Worked problems on a designed minibinder for ribosome-binding factor A

The target is ribosome-binding factor A, a bacterial protein; its sequence as used here: MRFKRSEKVGDLIREEVSQILIRELKDPRIGFITITRVAVSDDLRAAKIYYSVFGGEREKEESFKGLESAKGYIKRELGRRVRLKYMPDITFVFDDSLEYSSHIEELLRGIKEKDGDG
The starting design is an 80-residue minibinder: GKRKEIRKLRKKAFKIAKKLYKRAKERGDKFGKKKAKRYWEYINRFYNEQYNQALRAERQGDYDDAIRFLRKILEFLRRQ

This is the structural model for those sequences.
């Protein structure tokens, strides 16, 4: 099989959560995030929703609080949009992989970028 | 390689979008939060729609398509 069911479910959840956050959720604490990926457990019982924040540290704190406050709504909307036997437990996880890296990583890039597996 | 290019384009797009968010927020603080919010929502929607397509393409091994979607984001952001 080319794709596991958990990976397909993860892709669906990522797309639907992104739309819910952009178009339907009006919480002002959330208007500055993007969903980067979703990891679903093999048994489909848990989902980690990774997100990045366009703002700074204050927006990072506000986004987490907003996402946690909206979790029930997000789960209900996912239930309407994605047909699952069980709705997975959702955990929001901050993802800093899209930021320009830590100071150390920036120094390493200033020396010379290495070709290879990322 | 193409995976390295995808990683670079994703980071670049995020950095530029982050700058646009800060600019929209500053304008909202000075000139009216409602218009600034609508403008940012427009940017954010386009960014995430193309970003989701890029992630899907990369997952499927369609690296050229992933690069194309990411470059669409960059072109869009530069015009803002």
The structures and binding outcomes that follow are all computed predictions; none has been measured in a laboratory.

Problem 1. The first candidate makes one change to the starting design, L55Y, on helix 2 of the binder. L55 packs against the target's R14. Does L55Y favour predicted binding or disfavour it?

Solution. Favours it, by a large predicted margin. Y55 still packs on R14 and adds a hydrogen bond to the target's D11, while the binder's Y51 now touches T34. A likely reason is that tyrosine offers a polar hydroxyl as well as a ring, where leucine offers only grease. L55Y is kept, and this is the current lead.

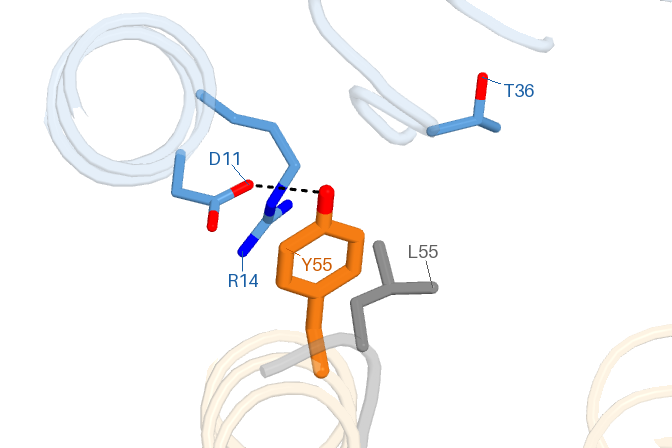
Close-up of L55Y with the target's D11, R14 and T36; the old side chain is gray, the new one orange and the target's residues blue. Here and below, any dashes link polar atoms that lie close in one sampled model; the discussion ignores those that don't recur across predictions.

Problem 2. The next candidate puts R59W on the current lead. R59, further along helix 2, packs on the target's F3 and D11 and forms a salt bridge with D11. Explain whether the R59W variant gains or loses predicted affinity compared with the current lead.

Solution. It is predicted to lose affinity. W59 covers more of the target, touching F3, E7, K8 and D11, but the salt bridge is gone, and so is Y55's hydrogen bond to D11. Losing a positive charge beside an acid probably costs more than the extra surface returns. The lead stays as it was.

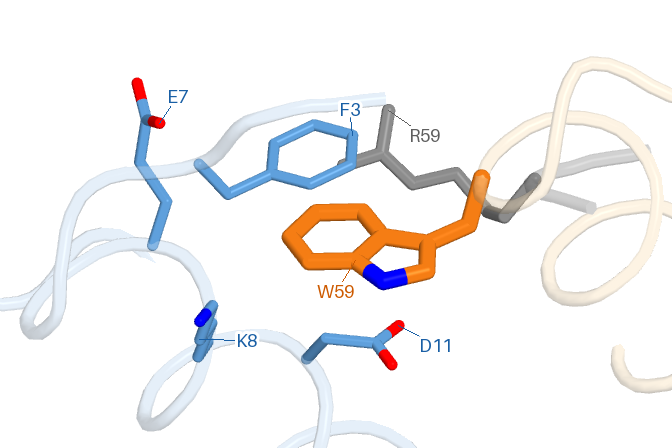
Close-up of R59W with the target's F3, E7, K8 and D11.

Problem 3. Now K18H, on helix 1. K18 packs on the target's F54 and makes a salt bridge with E99. Would the binder be predicted to bind better or worse after K18H?

Solution. Neither; the prediction is about the same. H18 packs on G55 instead, the salt bridge to E99 disappears, and the binder's F14 loses its touch on S52. These losses would suggest a weaker binder, so the contacts don't explain the flat result; perhaps the salt bridge adds little here. The change is not carried forward.

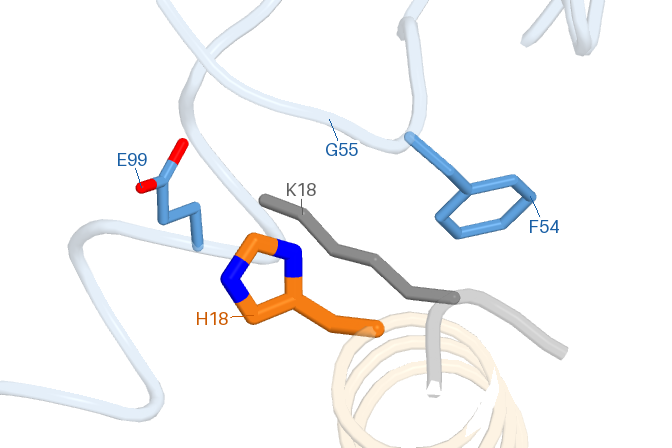
Close-up of K18H with the target's F54, G55 and E99.

Problem 4. This candidate changes Y47, on helix 2, to lysine. Y47 packs on the target's F54. What verdict would you give Y47K for predicted binding?

Solution. Unfavourable; predicted binding drops a long way. The model finds no reliable placement for K47, so no new contacts can be described. A plausible reading is that a charged, flexible chain is a poor replacement for a ring resting on phenylalanine. The lead keeps Y47.

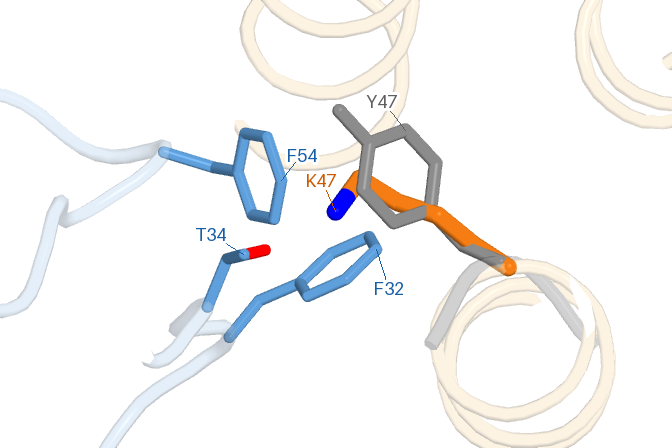
Close-up of Y47K, the variant laid onto the earlier design's pose, with the target's F32, T34 and F54.

Problem 5. The same position gets methionine: Y47M, again on the current lead, where Y47 packs on the target's F54. Determine whether predicted binding rises after this change.

Solution. No, it falls, and again by a large predicted margin. M47 still packs on F54, so keeping that contact is not enough. Methionine is greasy but has neither ring nor hydroxyl, and one or both may matter here. The lead is unchanged.

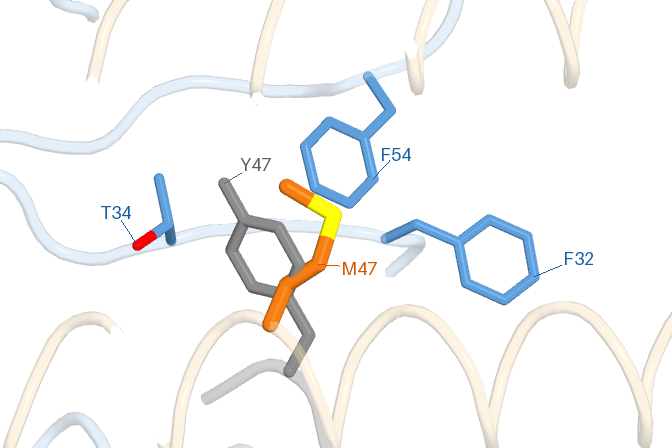
Close-up of Y47M with the target's F32, T34 and F54.

Problem 6. Back at the far end of helix 2, R59Y replaces the arginine that packs on the target's F3 and D11 and pairs with D11's charge. Does R59Y favour predicted binding or disfavour it?

Solution. Disfavours it, strongly, according to the model. Y59 keeps only F3. The salt bridge goes, as does the hydrogen bond from Y55 to D11. As with tryptophan, an aromatic side chain cannot supply the positive charge that D11 appears to want. R59 remains in the lead.

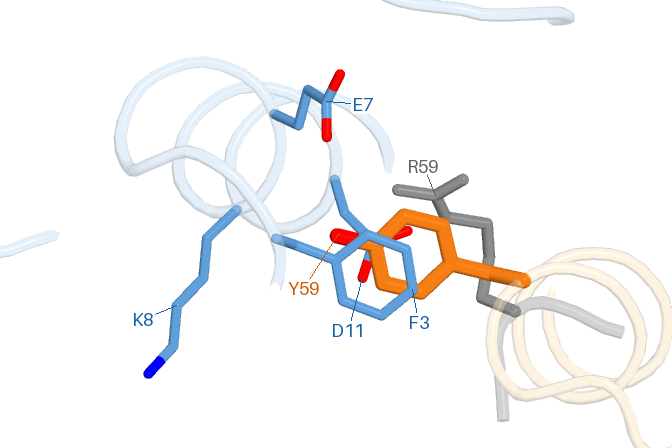
Close-up of R59Y with the target's F3, E7, K8 and D11.

Problem 7. Y21D sits on helix 1. Y21 packs on the target's F32, G55 and E59. Explain whether this variant gains or loses predicted affinity compared with the current lead.

Solution. Neither; predicted affinity is about the same. D21 makes only faint contact with F54 and G55, and it brings a negative charge to a region that includes E59. The lost packing would lead one to expect a penalty, and the contacts don't show why none appears. The lead keeps Y21.

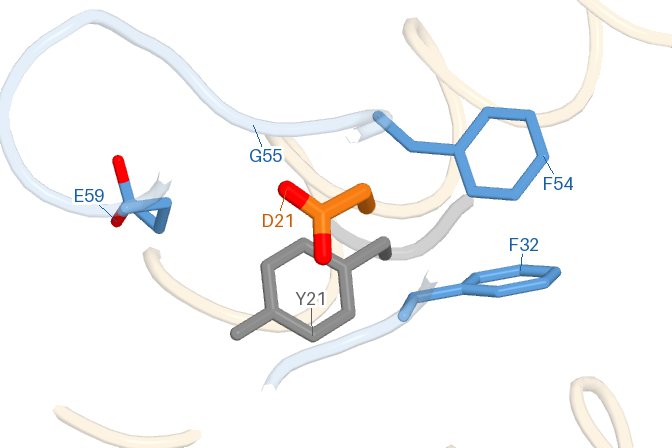
Close-up of Y21D with the target's F32, F54, G55 and E59.

Problem 8. N52F is on helix 2, where N52 hydrogen-bonds to the target's R14 and S18. Would the binder be predicted to bind better or worse after N52F?

Solution. Much worse, by the prediction. F52 packs on D11 and R14, but the whole pose shifts. N44 gains a hydrogen bond to the backbone of I33 and Y51 reaches T36 and L98, while R45 and N48 lose I22, and N48 loses its bond to the backbone of I33. Probably a bulky, nonpolar ring suits neither the space nor the polar partners. The change is dropped.

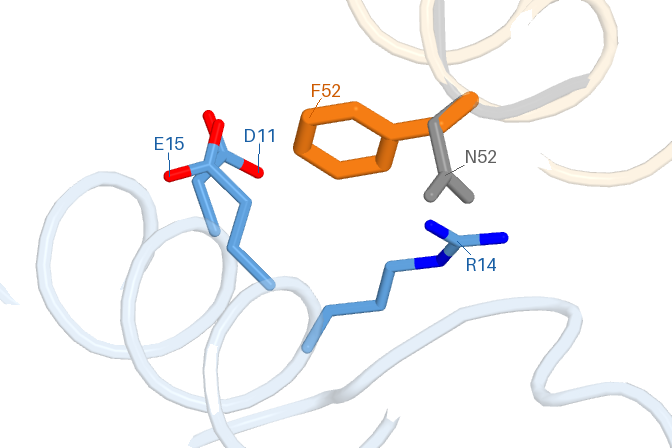
Close-up of N52F, the old binder laid onto the new pose, with the target's D11, R14 and E15.

Problem 9. N44G trims a helix 2 side chain that packs on the target's F32. What verdict would you give N44G for predicted binding?

Solution. Neutral; predicted binding is flat. G44 has no side chain and keeps no lasting contact with the target. The simplest inference is that N44's touch on F32 was worth little. The lead still carries N44.

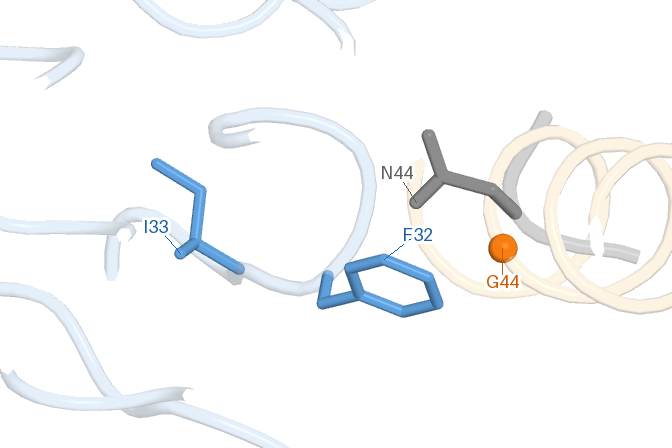
Close-up of N44G with the target's F32 and I33.

Problem 10. Position 47 returns with Y47R; the tyrosine packs on the target's F54. Determine whether predicted binding rises after this change.

Solution. No, it falls far in the prediction. R47 packs on F54 and even gains a hydrogen bond to T34, and Y55 now packs on D11. Against that, N48 loses its hydrogen bonds to T34 and to the backbone of I33, and Y21 loses E59. Arginine, like lysine and methionine, lacks tyrosine's ring, which may be what this spot needs. The lead is unchanged.

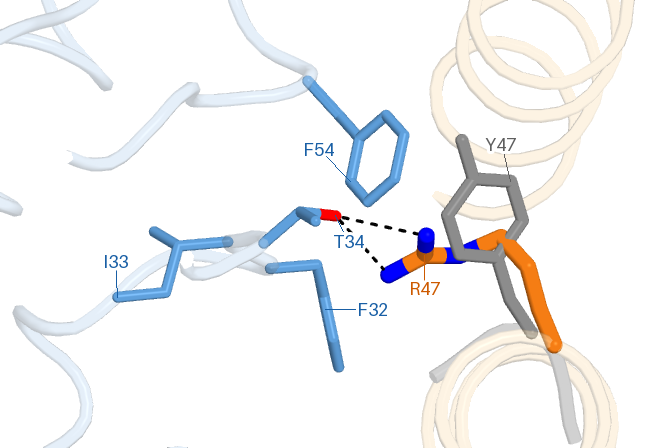
Close-up of Y47R with the target's F32, I33, T34 and F54.

Problem 11. K18M removes the charge of K18, which packs on the target's F54 and forms a salt bridge with E99. Does K18M favour predicted binding or disfavour it?

Solution. Neither, it seems; the prediction hardly moves. M18 packs on F54 and G55, and F14 gives up S52. Greasy packing may make up for the missing salt bridge, though histidine also came out level with less packing. K18 stays in the lead.

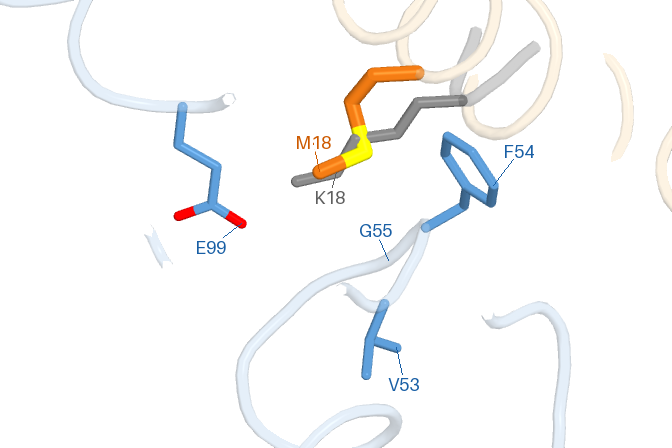
Close-up of K18M with the target's V53, F54, G55 and E99.

Problem 12. This candidate joins four changes: K15N+K22Q+N44H+Y51F. On helix 1, K15 and K22 have no lasting contact with the target. On helix 2, N44 packs on the target's F32 and Y51 on T34. Explain whether the variant gains or loses predicted affinity compared with the current lead.

Solution. It is predicted to gain affinity. N15's side chain hydrogen-bonds to the backbone of L98 and Y100 and packs on Y100. H44 packs on F32 and I33 and hydrogen-bonds to the backbone of I33. F51 touches T34 and T36, and Q22 barely reaches G55 and G56. The new polar contacts may help, but the four came together, so none can be credited alone. All four are carried forward in the new current lead.

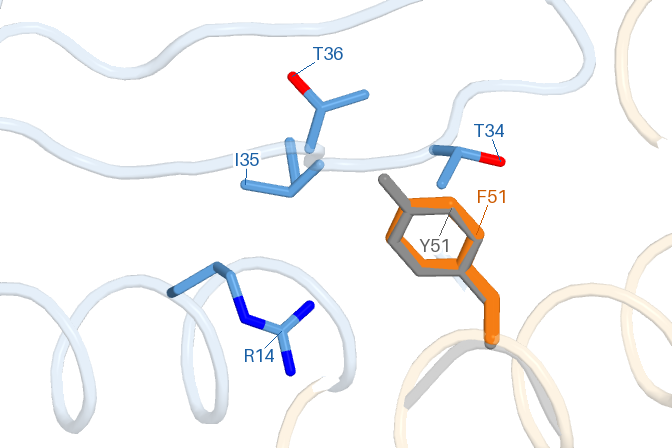
Close-up of Y51F, the old binder laid onto the new pose, with the target's R14, T34, I35 and T36.

Problem 13. W40M, on helix 2, is made on the new lead. W40 packs on the target's F32 and F54. Would the binder be predicted to bind better or worse after W40M?

Solution. Better, by the prediction. M40 packs on the same two phenylalanines, and Y21 gains a hydrogen bond to E59. Methionine is smaller and more flexible than tryptophan, so it may simply fit more easily, though the contacts give only a partial explanation. W40M is kept, and this is now the current lead.

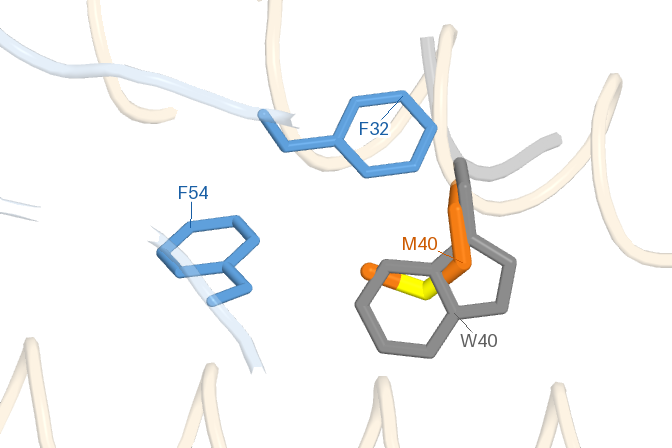
Close-up of W40M with the target's F32 and F54.

Problem 14. Four changes arrive together: K25H+Y47Q+N48Y+Y55W. K25, on helix 1, forms a salt bridge with the target's E59 and sits near the like charge of R58. On helix 2, Y47 packs on T34 and F54, N48 packs on T34 and hydrogen-bonds to it and to the backbone of I33, and Y55 hydrogen-bonds to D11 and packs on R14 and R37. What verdict would you give for predicted binding?

Solution. Unfavourable; predicted binding falls a long way. None of the four new side chains is placed reliably. Three of the changes remove well-connected residues from the middle of helix 2, a likely source of the trouble, but nothing separates their shares. The lead stays put.

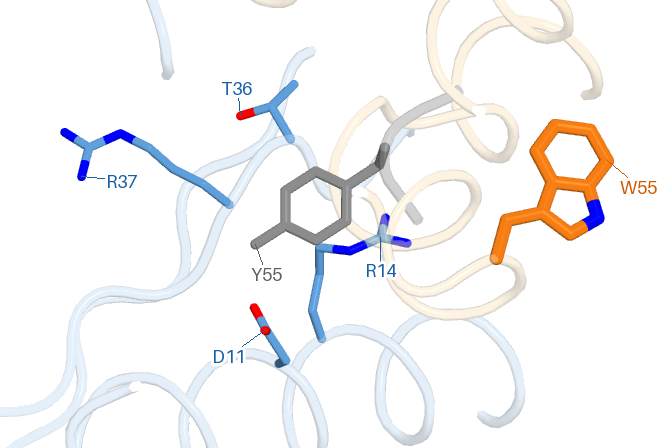
Close-up of Y55W, the variant laid onto the earlier design's pose, with the target's D11, R14, T36 and R37.

Problem 15. Next comes K12T+Y21R+Y47H+F51N. K12 only brushes the target's Y100; Y21 packs on F32, F54, G55 and E59 and hydrogen-bonds to E59; Y47 packs on T34 and F54; F51 packs on T34 and T36. Determine whether predicted binding rises.

Solution. No, it falls sharply in the prediction, and the pose shifts. T12 hydrogen-bonds to Y100 and R21 forms a salt bridge with E59, but H47 keeps only F54 and N51 scarcely touches T34. Elsewhere, Y55 loses its hydrogen bond to D11. Thinner packing around T34 may contribute, though the changes can't be untangled. None is kept.

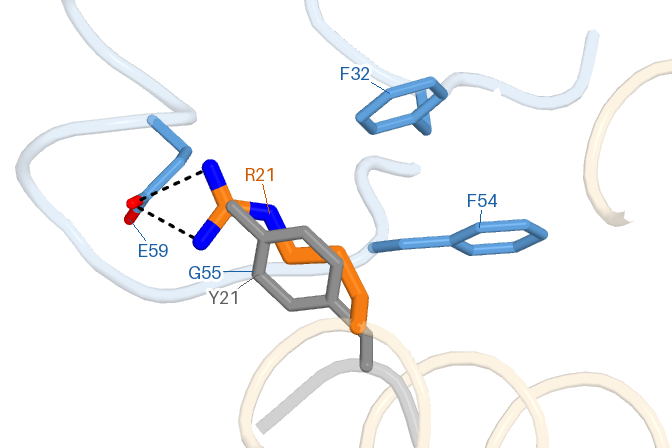
Close-up of Y21R with the target's F32, F54, G55 and E59.

Problem 16. Four helix 1 changes follow: K12F+F14L+N15F+K18Q. K12 brushes the target's Y100. F14 packs on S52, V53, F54, L98 and E99. N15 packs on Y100 and hydrogen-bonds to the backbone of L98 and Y100. K18 packs on G55 and pairs with E99. Does this set favour predicted binding or disfavour it?

Solution. Neither, it seems; the prediction is level, although the pose shifts. F12 packs on L108 and F15 on Y100 and L108. L14 keeps only F54 and L98. Q18 packs on F54 and G55 and hydrogen-bonds to the backbone of V53 and G55. Gains and losses may cancel, but the set hides each one's part. The lead is unchanged.

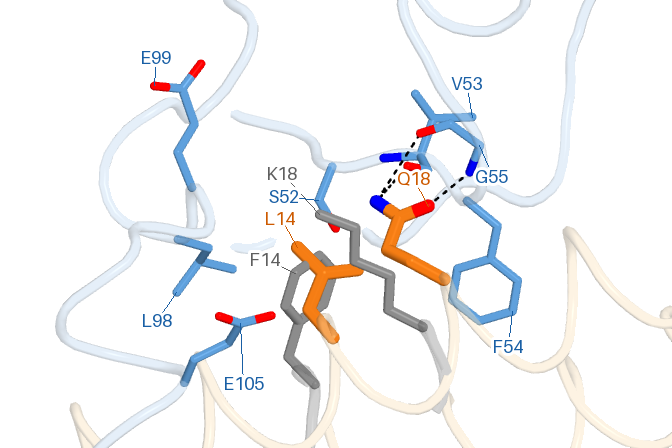
Close-up of F14L and K18Q with the target's S52, V53, F54, G55, L98, E99 and E105.

Problem 17. The next set is F14W+N15V+K19W+R56Y. F14 and N15 have the contacts just described in the lead. K19, on helix 1, sits near the like charge of the target's K112. R56, on helix 2, packs on E15 and forms a salt bridge with it, near the like charge of R14. Explain whether the variant gains or loses predicted affinity.

Solution. It is predicted to lose a great deal. W14 keeps S52, V53, F54 and L98 but not E99; V15 packs on Y100, I104 and L107 without N15's hydrogen bonds; W19 packs on L108; Y56 has no lasting contact. Lost polar and charged pairing is a reasonable suspect, shared among the changes. The lead stays.

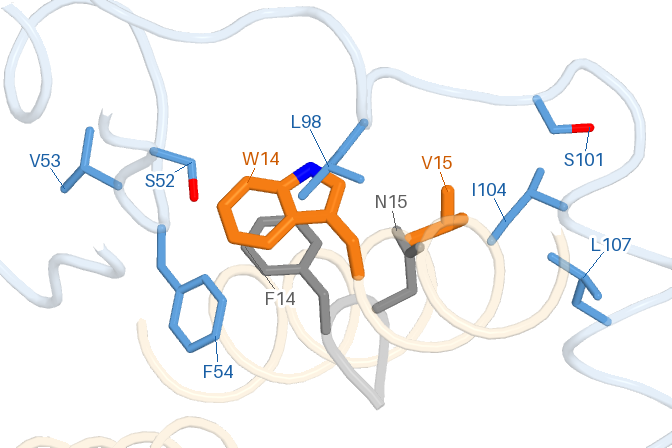
Close-up of F14W and N15V with the target's S52, V53, F54, L98, S101, I104 and L107.

Problem 18. Last, Y55Q. In the lead, Y55 hydrogen-bonds to the target's D11 and packs on R14 and R37. Would the binder be predicted to bind better or worse after Y55Q?

Solution. Worse, apparently, in the model's view. Q55 packs on R14 and its side chain hydrogen-bonds to the backbone of T36, but D11 and R37 are lost. M40 also loses F54, and R59 loses F3. Glutamine can hydrogen-bond, yet it has no ring to lay against the arginines. The change is not kept.

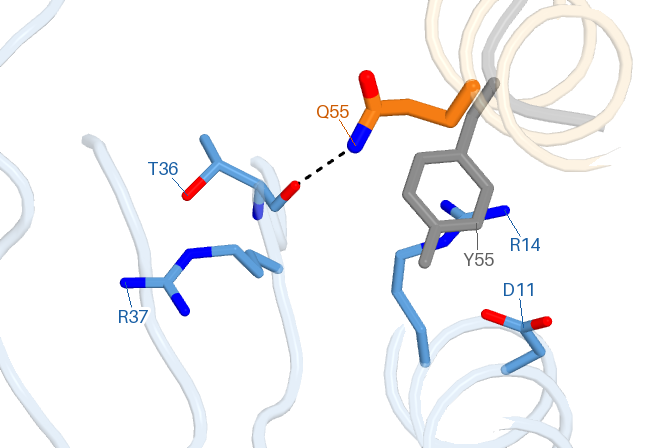
Close-up of Y55Q with the target's D11, R14, T36 and R37.

The best design overall is therefore the lead from Problem 13, which carries L55Y, K15N, K22Q, N44H, Y51F and W40M and is predicted to bind far better than the starting design: GKRKEIRKLRKKAFNIAKKLYQRAKERGDKFGKKKAKRYMEYIHRFYNEQFNQAYRAERQGDYDDAIRFLRKILEFLRRQ

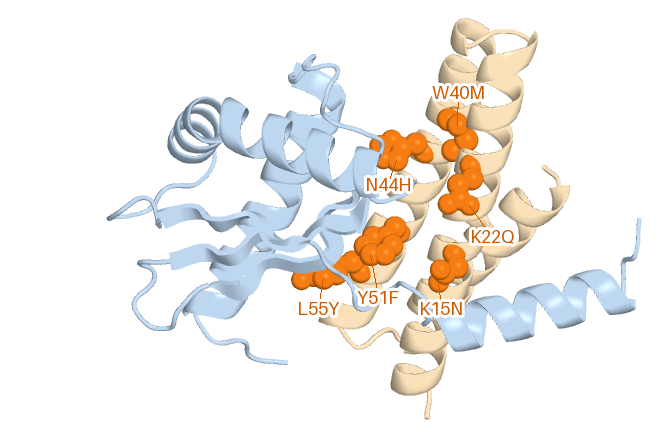
The whole final complex, with the target pale blue, the binder pale orange and the side chains that differ from the start as orange spheres.

What does this target want from a binder? The predictions favor a helix 2 that carries aromatic and polar residues together. Position 55 does best with tyrosine, which pairs a ring against R14 and R37 with a hydrogen bond to D11; leucine and glutamine both come out weaker. Position 47 should stay tyrosine, since lysine, methionine and arginine are each predicted to be much worse, even when they touch F54. Position 59 needs a positive charge for D11, not a large aromatic. Position 52 should stay small and polar near R14. At position 40, methionine is favored over tryptophan against F32 and F54.

Helix 1 looks more forgiving. Position 18 tolerates histidine or methionine, and position 21 tolerates aspartate, at least in the background where each was tried alone. F14 fills a greasy patch around F54 and L98, but its alternatives came only in groups, so its own worth is unproven. The same doubt covers N15, Q22, H44 and F51, which are favored as a set. What to avoid, on these predictions, is giving up the charge at 59, the tyrosines at 47 and 55, or the small polar residue at 52 merely to gain more contact area.